# Mutations in a minibinder against a PTS EIIA type-4 domain

The target is a PTS EIIA type-4 domain-containing protein from Gemmatimonadota.

Target sequence: MSDGVEQETPVRAIVAGHGTFASGIISAVDQITGRGGQFVAFSNTGLGLDDIQGTLAAALDASHARVIFTDLPAGSCTMAVRRMIRDRPGVLLVTGINLSLLLDFAMQDDADPAHAVQAALDRGRASMVVHGA

Starting binder: SIPLQFFNGKKLITIRIQPPPKSMKKVYRAVAAVIKLQSSGKKLTAKEIKARLKERLKDEPDIKIEVTNADGSDDN

The site combines a target strand carrying Val40, Ala41 and Phe42 with two helical surfaces, Ser23 to Asp30 and Gly54 to Ala62. The binder's first strand pairs with the target backbone at Ala41 and reaches the former surface, while its first helix lies along the latter. All structures and effects on binding are computed rather than measured, and may be mistaken.

## Round 1: Val31→Ile/Ile35→Gln

With Val31→Ile/Ile35→Gln in its first helix, the binder is predicted to bind far worse than the starting design. Originally Val31 rests on target Ala58 and Ala59, and Ile35 on target Val40, Ala59, Ala62 and Ser63. The variant cannot be placed reliably. Crowding or a buried amide could be responsible, but the two are not separated.

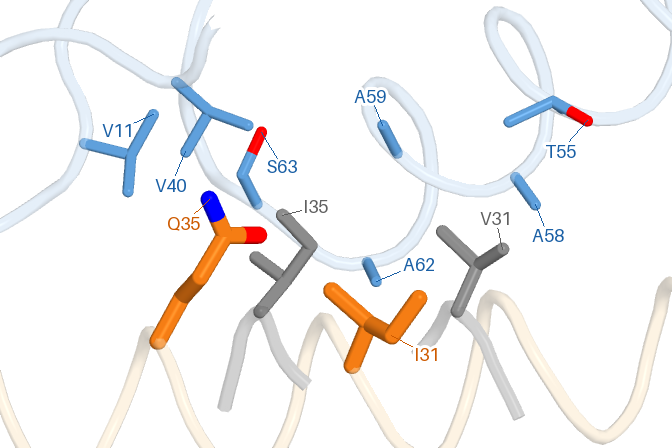
Val31→Ile/Ile35→Gln is overlaid on the earlier pose near target Val40, Ala58 and Ala59, with old side chains gray, new ones orange and target residues blue. Only one of the repeated predictions is pictured each time, with dashes for its possible hydrogen bonds; the text follows the consensus of the predictions, so the two can differ.

## Round 2: Phe7→His

Phe7→His, in the first strand, is predicted to be harmful. The phenyl ring covers target Ile26, Ser27, Asp30 and Gly36, whereas histidine leaves the binding mode uncertain. Its polar ring probably suits the surface around Ile26 less well.

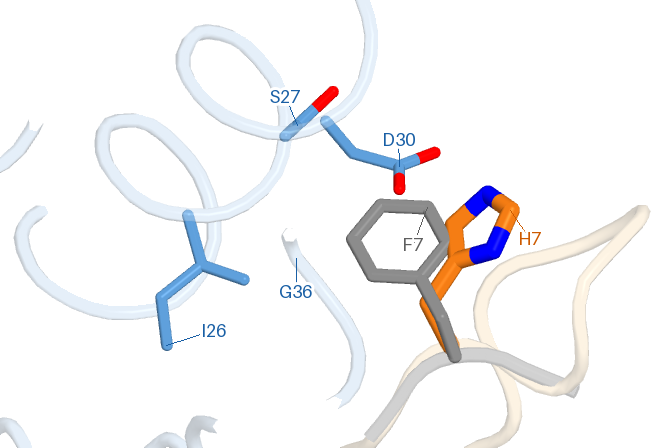
Phe7→His is shown with target Ile26, Ser27, Asp30 and Gly36.

## Round 3: Leu12→Val

Leu12→Val, in the second strand, makes binding far less likely by the model. Leucine only grazes target Ser23 and Ile26, so its contacts do not explain why the variant lacks a dependable fit.

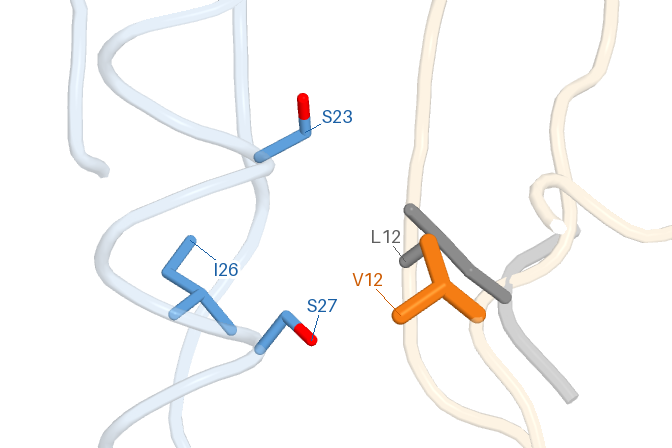
Leu12→Val appears beside target Ser23, Ile26 and Ser27.

## Round 4: Ile35→Ala

Ile35→Ala is predicted to be very harmful. No convincing complex emerges, plausibly because a methyl group cannot fill the space that isoleucine occupies among target Val40, Ala59 and Ala62.

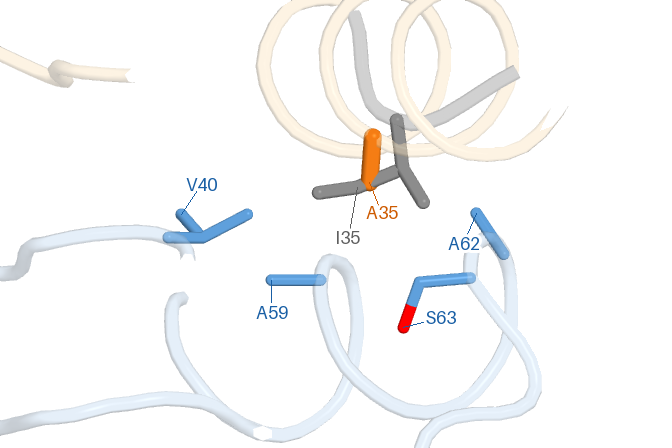
Ile35→Ala is shown with target Val40, Ala59, Ala62 and Ser63.

## Round 5: Ile2→Asn

The first-strand variant Ile2→Asn is predicted to bind far worse, so the starting design remains the current lead. Ile2 lies against target Leu47 and Thr55, and with asparagine the binder's placement becomes doubtful. An amide is likely a poor partner for that largely nonpolar patch.

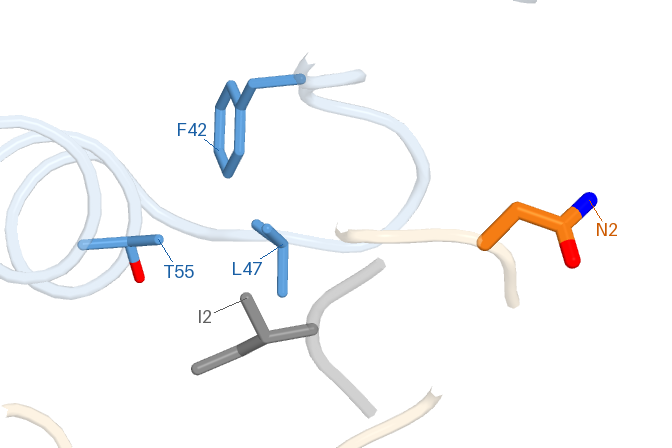
Ile2→Asn is overlaid on the earlier pose near target Phe42, Leu47 and Thr55.

## Round 6: Lys10→Arg

The loop variant Lys10→Arg is predicted to bind far better and becomes the current lead. Lysine makes no lasting target contact, but arginine forms a salt bridge with target Asp30 and a hydrogen bond to its backbone. Since both are positive, the gain probably comes from the reach and multiple donors of the guanidinium group.

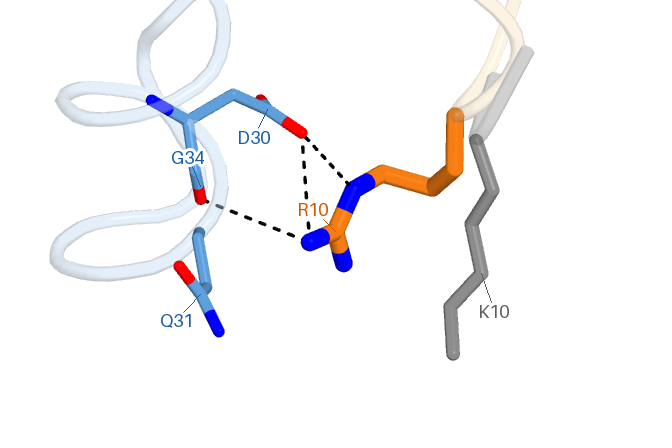
Lys10→Arg appears beside target Asp30, Gln31 and Gly34.

## Round 7: Gln5→Glu

Gln5→Glu, in the first strand, is predicted to be harmless, but offers no clear gain and is not kept. Both residues touch and hydrogen-bond to target Ser23, and both pair with the Ala41 backbone. Either side chain can accept a bond from serine, which may explain the tolerance.

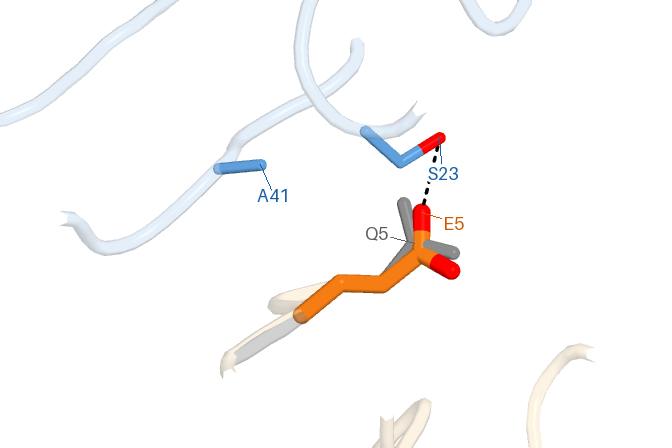
Gln5→Glu is shown with target Ser23 and Ala41.

## Round 8: Ile2→Leu/Pro3→Tyr

By the model, Ile2→Leu/Pro3→Tyr is far less likely to bind than the current lead. Beforehand, Ile2 meets target Leu47 and Thr55, and Pro3 meets target Ser43; afterwards, no arrangement is trustworthy. Altered branching, a bulky ring or the loss of proline's rigidity could each disturb this end of the strand.

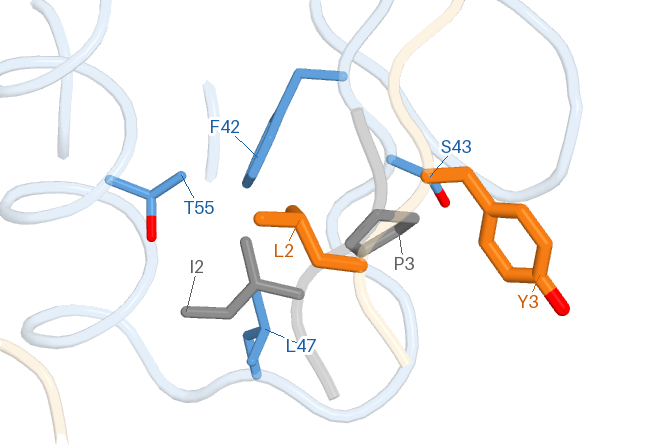
Ile2→Leu/Pro3→Tyr appears with target Phe42, Ser43, Leu47 and Thr55.

## Round 9: Tyr28→Ile

Tyr28→Ile, in the first helix, is predicted to be harmful. In the current lead, tyrosine contacts target Ala58 and Asp61 and hydrogen-bonds to the latter. Isoleucine retains only Ala58, suggesting that the ring's reach and hydroxyl are useful.

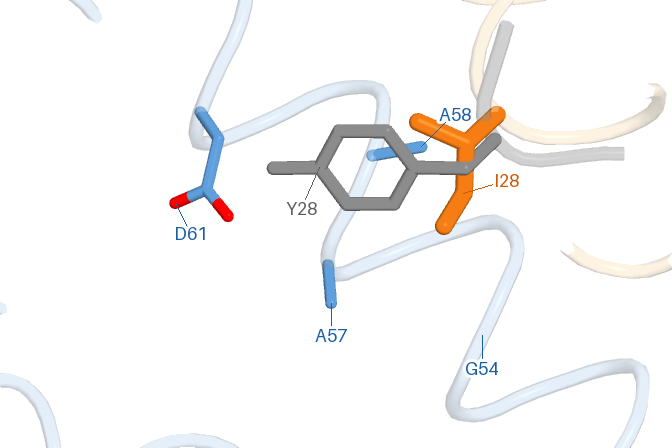
Tyr28→Ile is shown with target Gly54, Ala57, Ala58 and Asp61.

## Round 10: Ile35→Lys

Predicted binding is far worse with Ile35→Lys. Isoleucine's seat among target Val40, Ala59 and Ala62 gives way to an unresolved interface, consistent with the cost of burying a charge among nonpolar side chains.

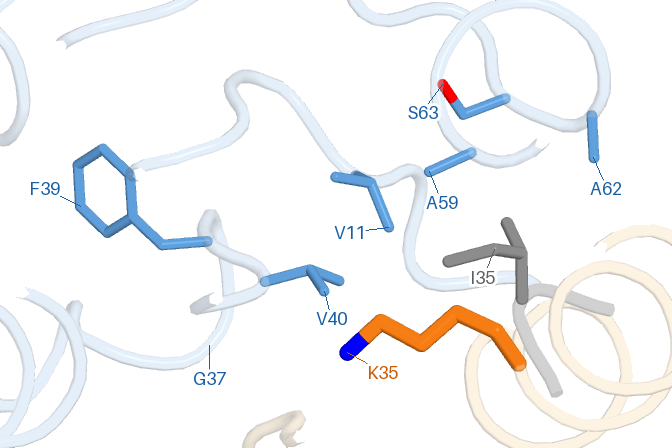
Ile35→Lys is overlaid on the earlier pose near target Val40, Ala59, Ala62 and Ser63.

## Round 11: Gln38→Leu

The helix variant Gln38→Leu is predicted to bind worse. Glutamine hydrogen-bonds to the backbone of target Gly37, which leucine's side chain cannot do; it merely brushes target Val11 and Val40. Binder Phe6 and Tyr28 gain contacts, but Ile2, Leu4 and Phe7 lose target Thr55, Phe42 and Ile26, respectively. The amide may help position the wider interface.

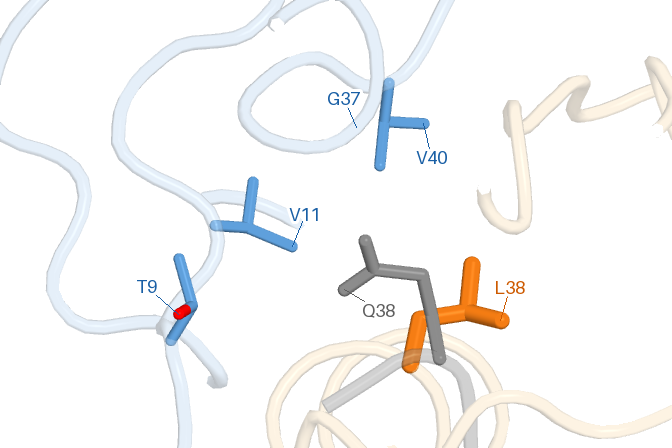
Gln38→Leu appears beside target Thr9, Val11, Gly37 and Val40.

## Round 12: Phe7→Ile

Phe7→Ile is predicted to be very helpful and joins Arg10 in the current lead. Isoleucine keeps target Ile26, Asp30 and Gly36 while releasing Ser27. Elsewhere, binder Leu12 settles against target Ser23, Gln5 loses its hydrogen bond to that serine, and Leu4 loses target Phe42. A compact hydrophobic side chain may fit better, although the contacts alone do not explain so large a gain.

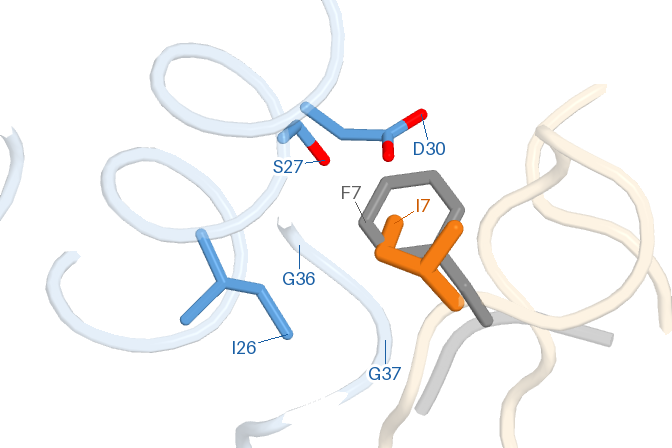
Phe7→Ile is shown with target Ile26, Ser27, Asp30 and Gly36.

## Round 13: Pro3→Gln/Gln5→Glu

Pro3→Gln/Gln5→Glu is predicted to bind better, and both mutations enter the current lead. Gln3, like proline, only skims target Ala41 to Ser43. Glu5 keeps the backbone pairing and restores the hydrogen bond to target Ser23. Binder Leu4 regains target Val40 and Phe42, while binder Met24, Ser39 and Lys42 lose contacts with target Asp51, Thr9 and Glu6, respectively. Gln5→Glu alone is neutral in the earlier background and Pro3→Gln is not tried alone, so neither can take sole credit.

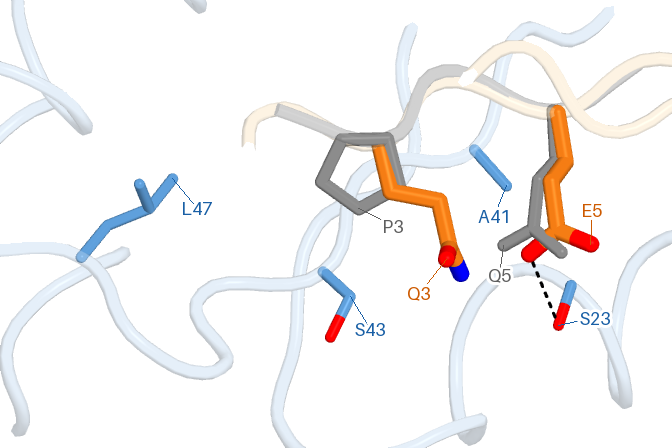
Pro3→Gln/Gln5→Glu appears with target Ser23, Ala41, Ser43 and Leu47.

## Round 14: Leu4→Ile/Lys43→Arg

Together, Leu4→Ile/Lys43→Arg are predicted to be very harmful. First-strand Leu4 sits on target Val40 and Phe42, whereas the binder's loop residue Lys43 has no persistent target partner. The variant does not dock convincingly. Changed branching at position 4 is a plausible cause, but is not isolated.

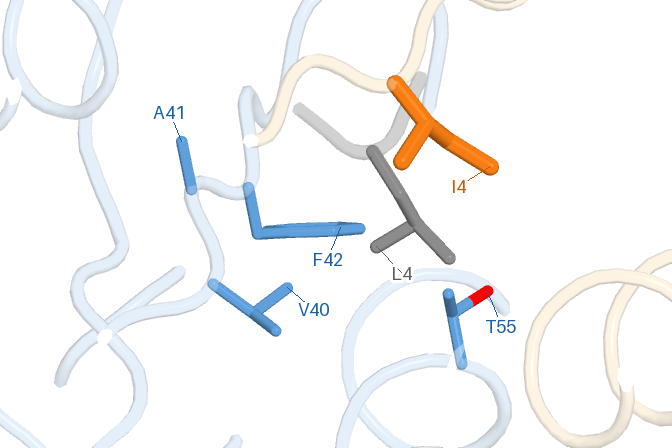
Leu4→Ile is shown with target Val40, Ala41, Phe42 and Thr55.

## Round 15: Leu4→Asp

Leu4→Asp leaves the design far less likely to bind, by the model. Leucine's packing against target Val40 and Phe42 has no clear counterpart in the poorly defined complex. A short carboxylate would probably shed water here with little compensation.

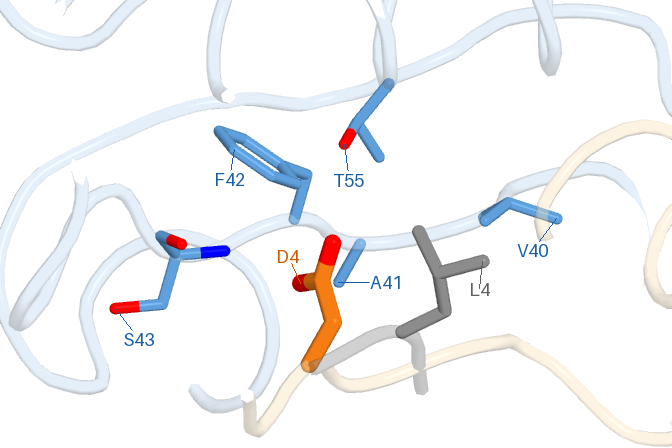
Leu4→Asp is overlaid on the earlier pose near target Val40, Ala41 and Phe42.

## Round 16: Ile7→His

Ile7→His is predicted to bind far worse than the current lead. Isoleucine nestles against target Ile26, Asp30 and Gly36, while histidine again leaves the binder's position unsettled. This supports a preference for nonpolar side chains here.

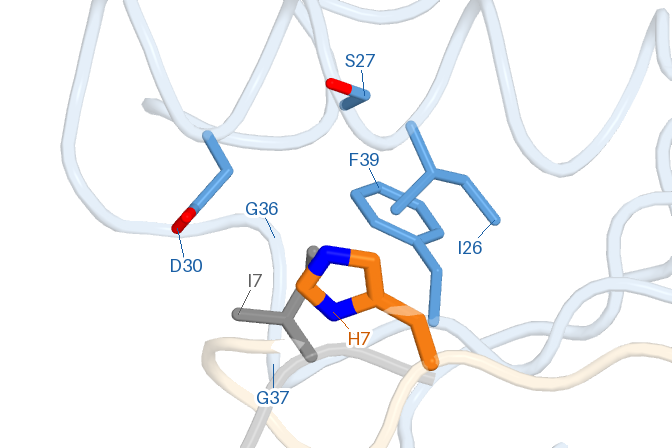
Ile7→His appears beside target Ile26, Ser27, Asp30 and Gly36.

## Round 17: Leu4→His

Leu4→His is predicted to be very harmful, and the current lead stands. With leucine gone from target Val40 and Phe42, the model finds no reliable binding geometry. A flat, polar ring seems to match this patch poorly.

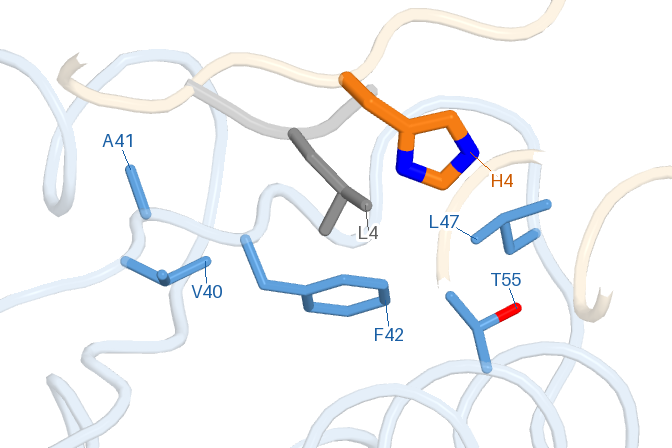
Leu4→His is shown with target Val40, Phe42, Leu47 and Thr55.

## The resulting design

The best design carries Pro3→Gln/Gln5→Glu/Phe7→Ile/Lys10→Arg. It is predicted to bind far better than the start, with a confidently modelled interface.

Final binder: SIQLEFINGRKLITIRIQPPPKSMKKVYRAVAAVIKLQSSGKKLTAKEIKARLKERLKDEPDIKIEVTNADGSDDN

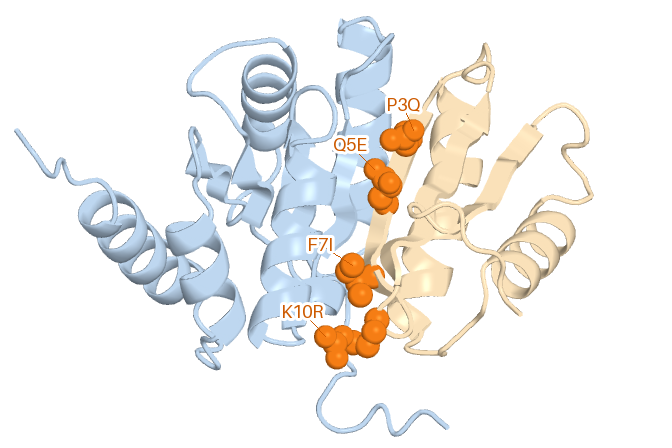
The whole final complex shows the target in pale blue and the binder in pale orange, with side chains that differ from the start as orange spheres.

## What the target wants from a binder

The predictions favor a binder strand that pairs with target Ala41 and presents hydrophobic side chains: Ile2 toward target Leu47, Leu4 toward Val40 and Phe42, and Ile7 toward Ile26. Binder position 5 accepts glutamine or glutamate beside target Ser23, and position 10 favors arginine over lysine for engaging target Asp30.

On the binder helix, the predictions favor Ile35 filling the space by target Val40, Ala59 and Ala62, with Val31 packed nearby. Tyr28 and Gln38 fare better than the aliphatic replacements tried, although their hydrogen bonds are absent from the final model. The changes to avoid are polar or charged side chains at binder positions 2, 4, 7 and 35, and shortening Ile35 or Leu12.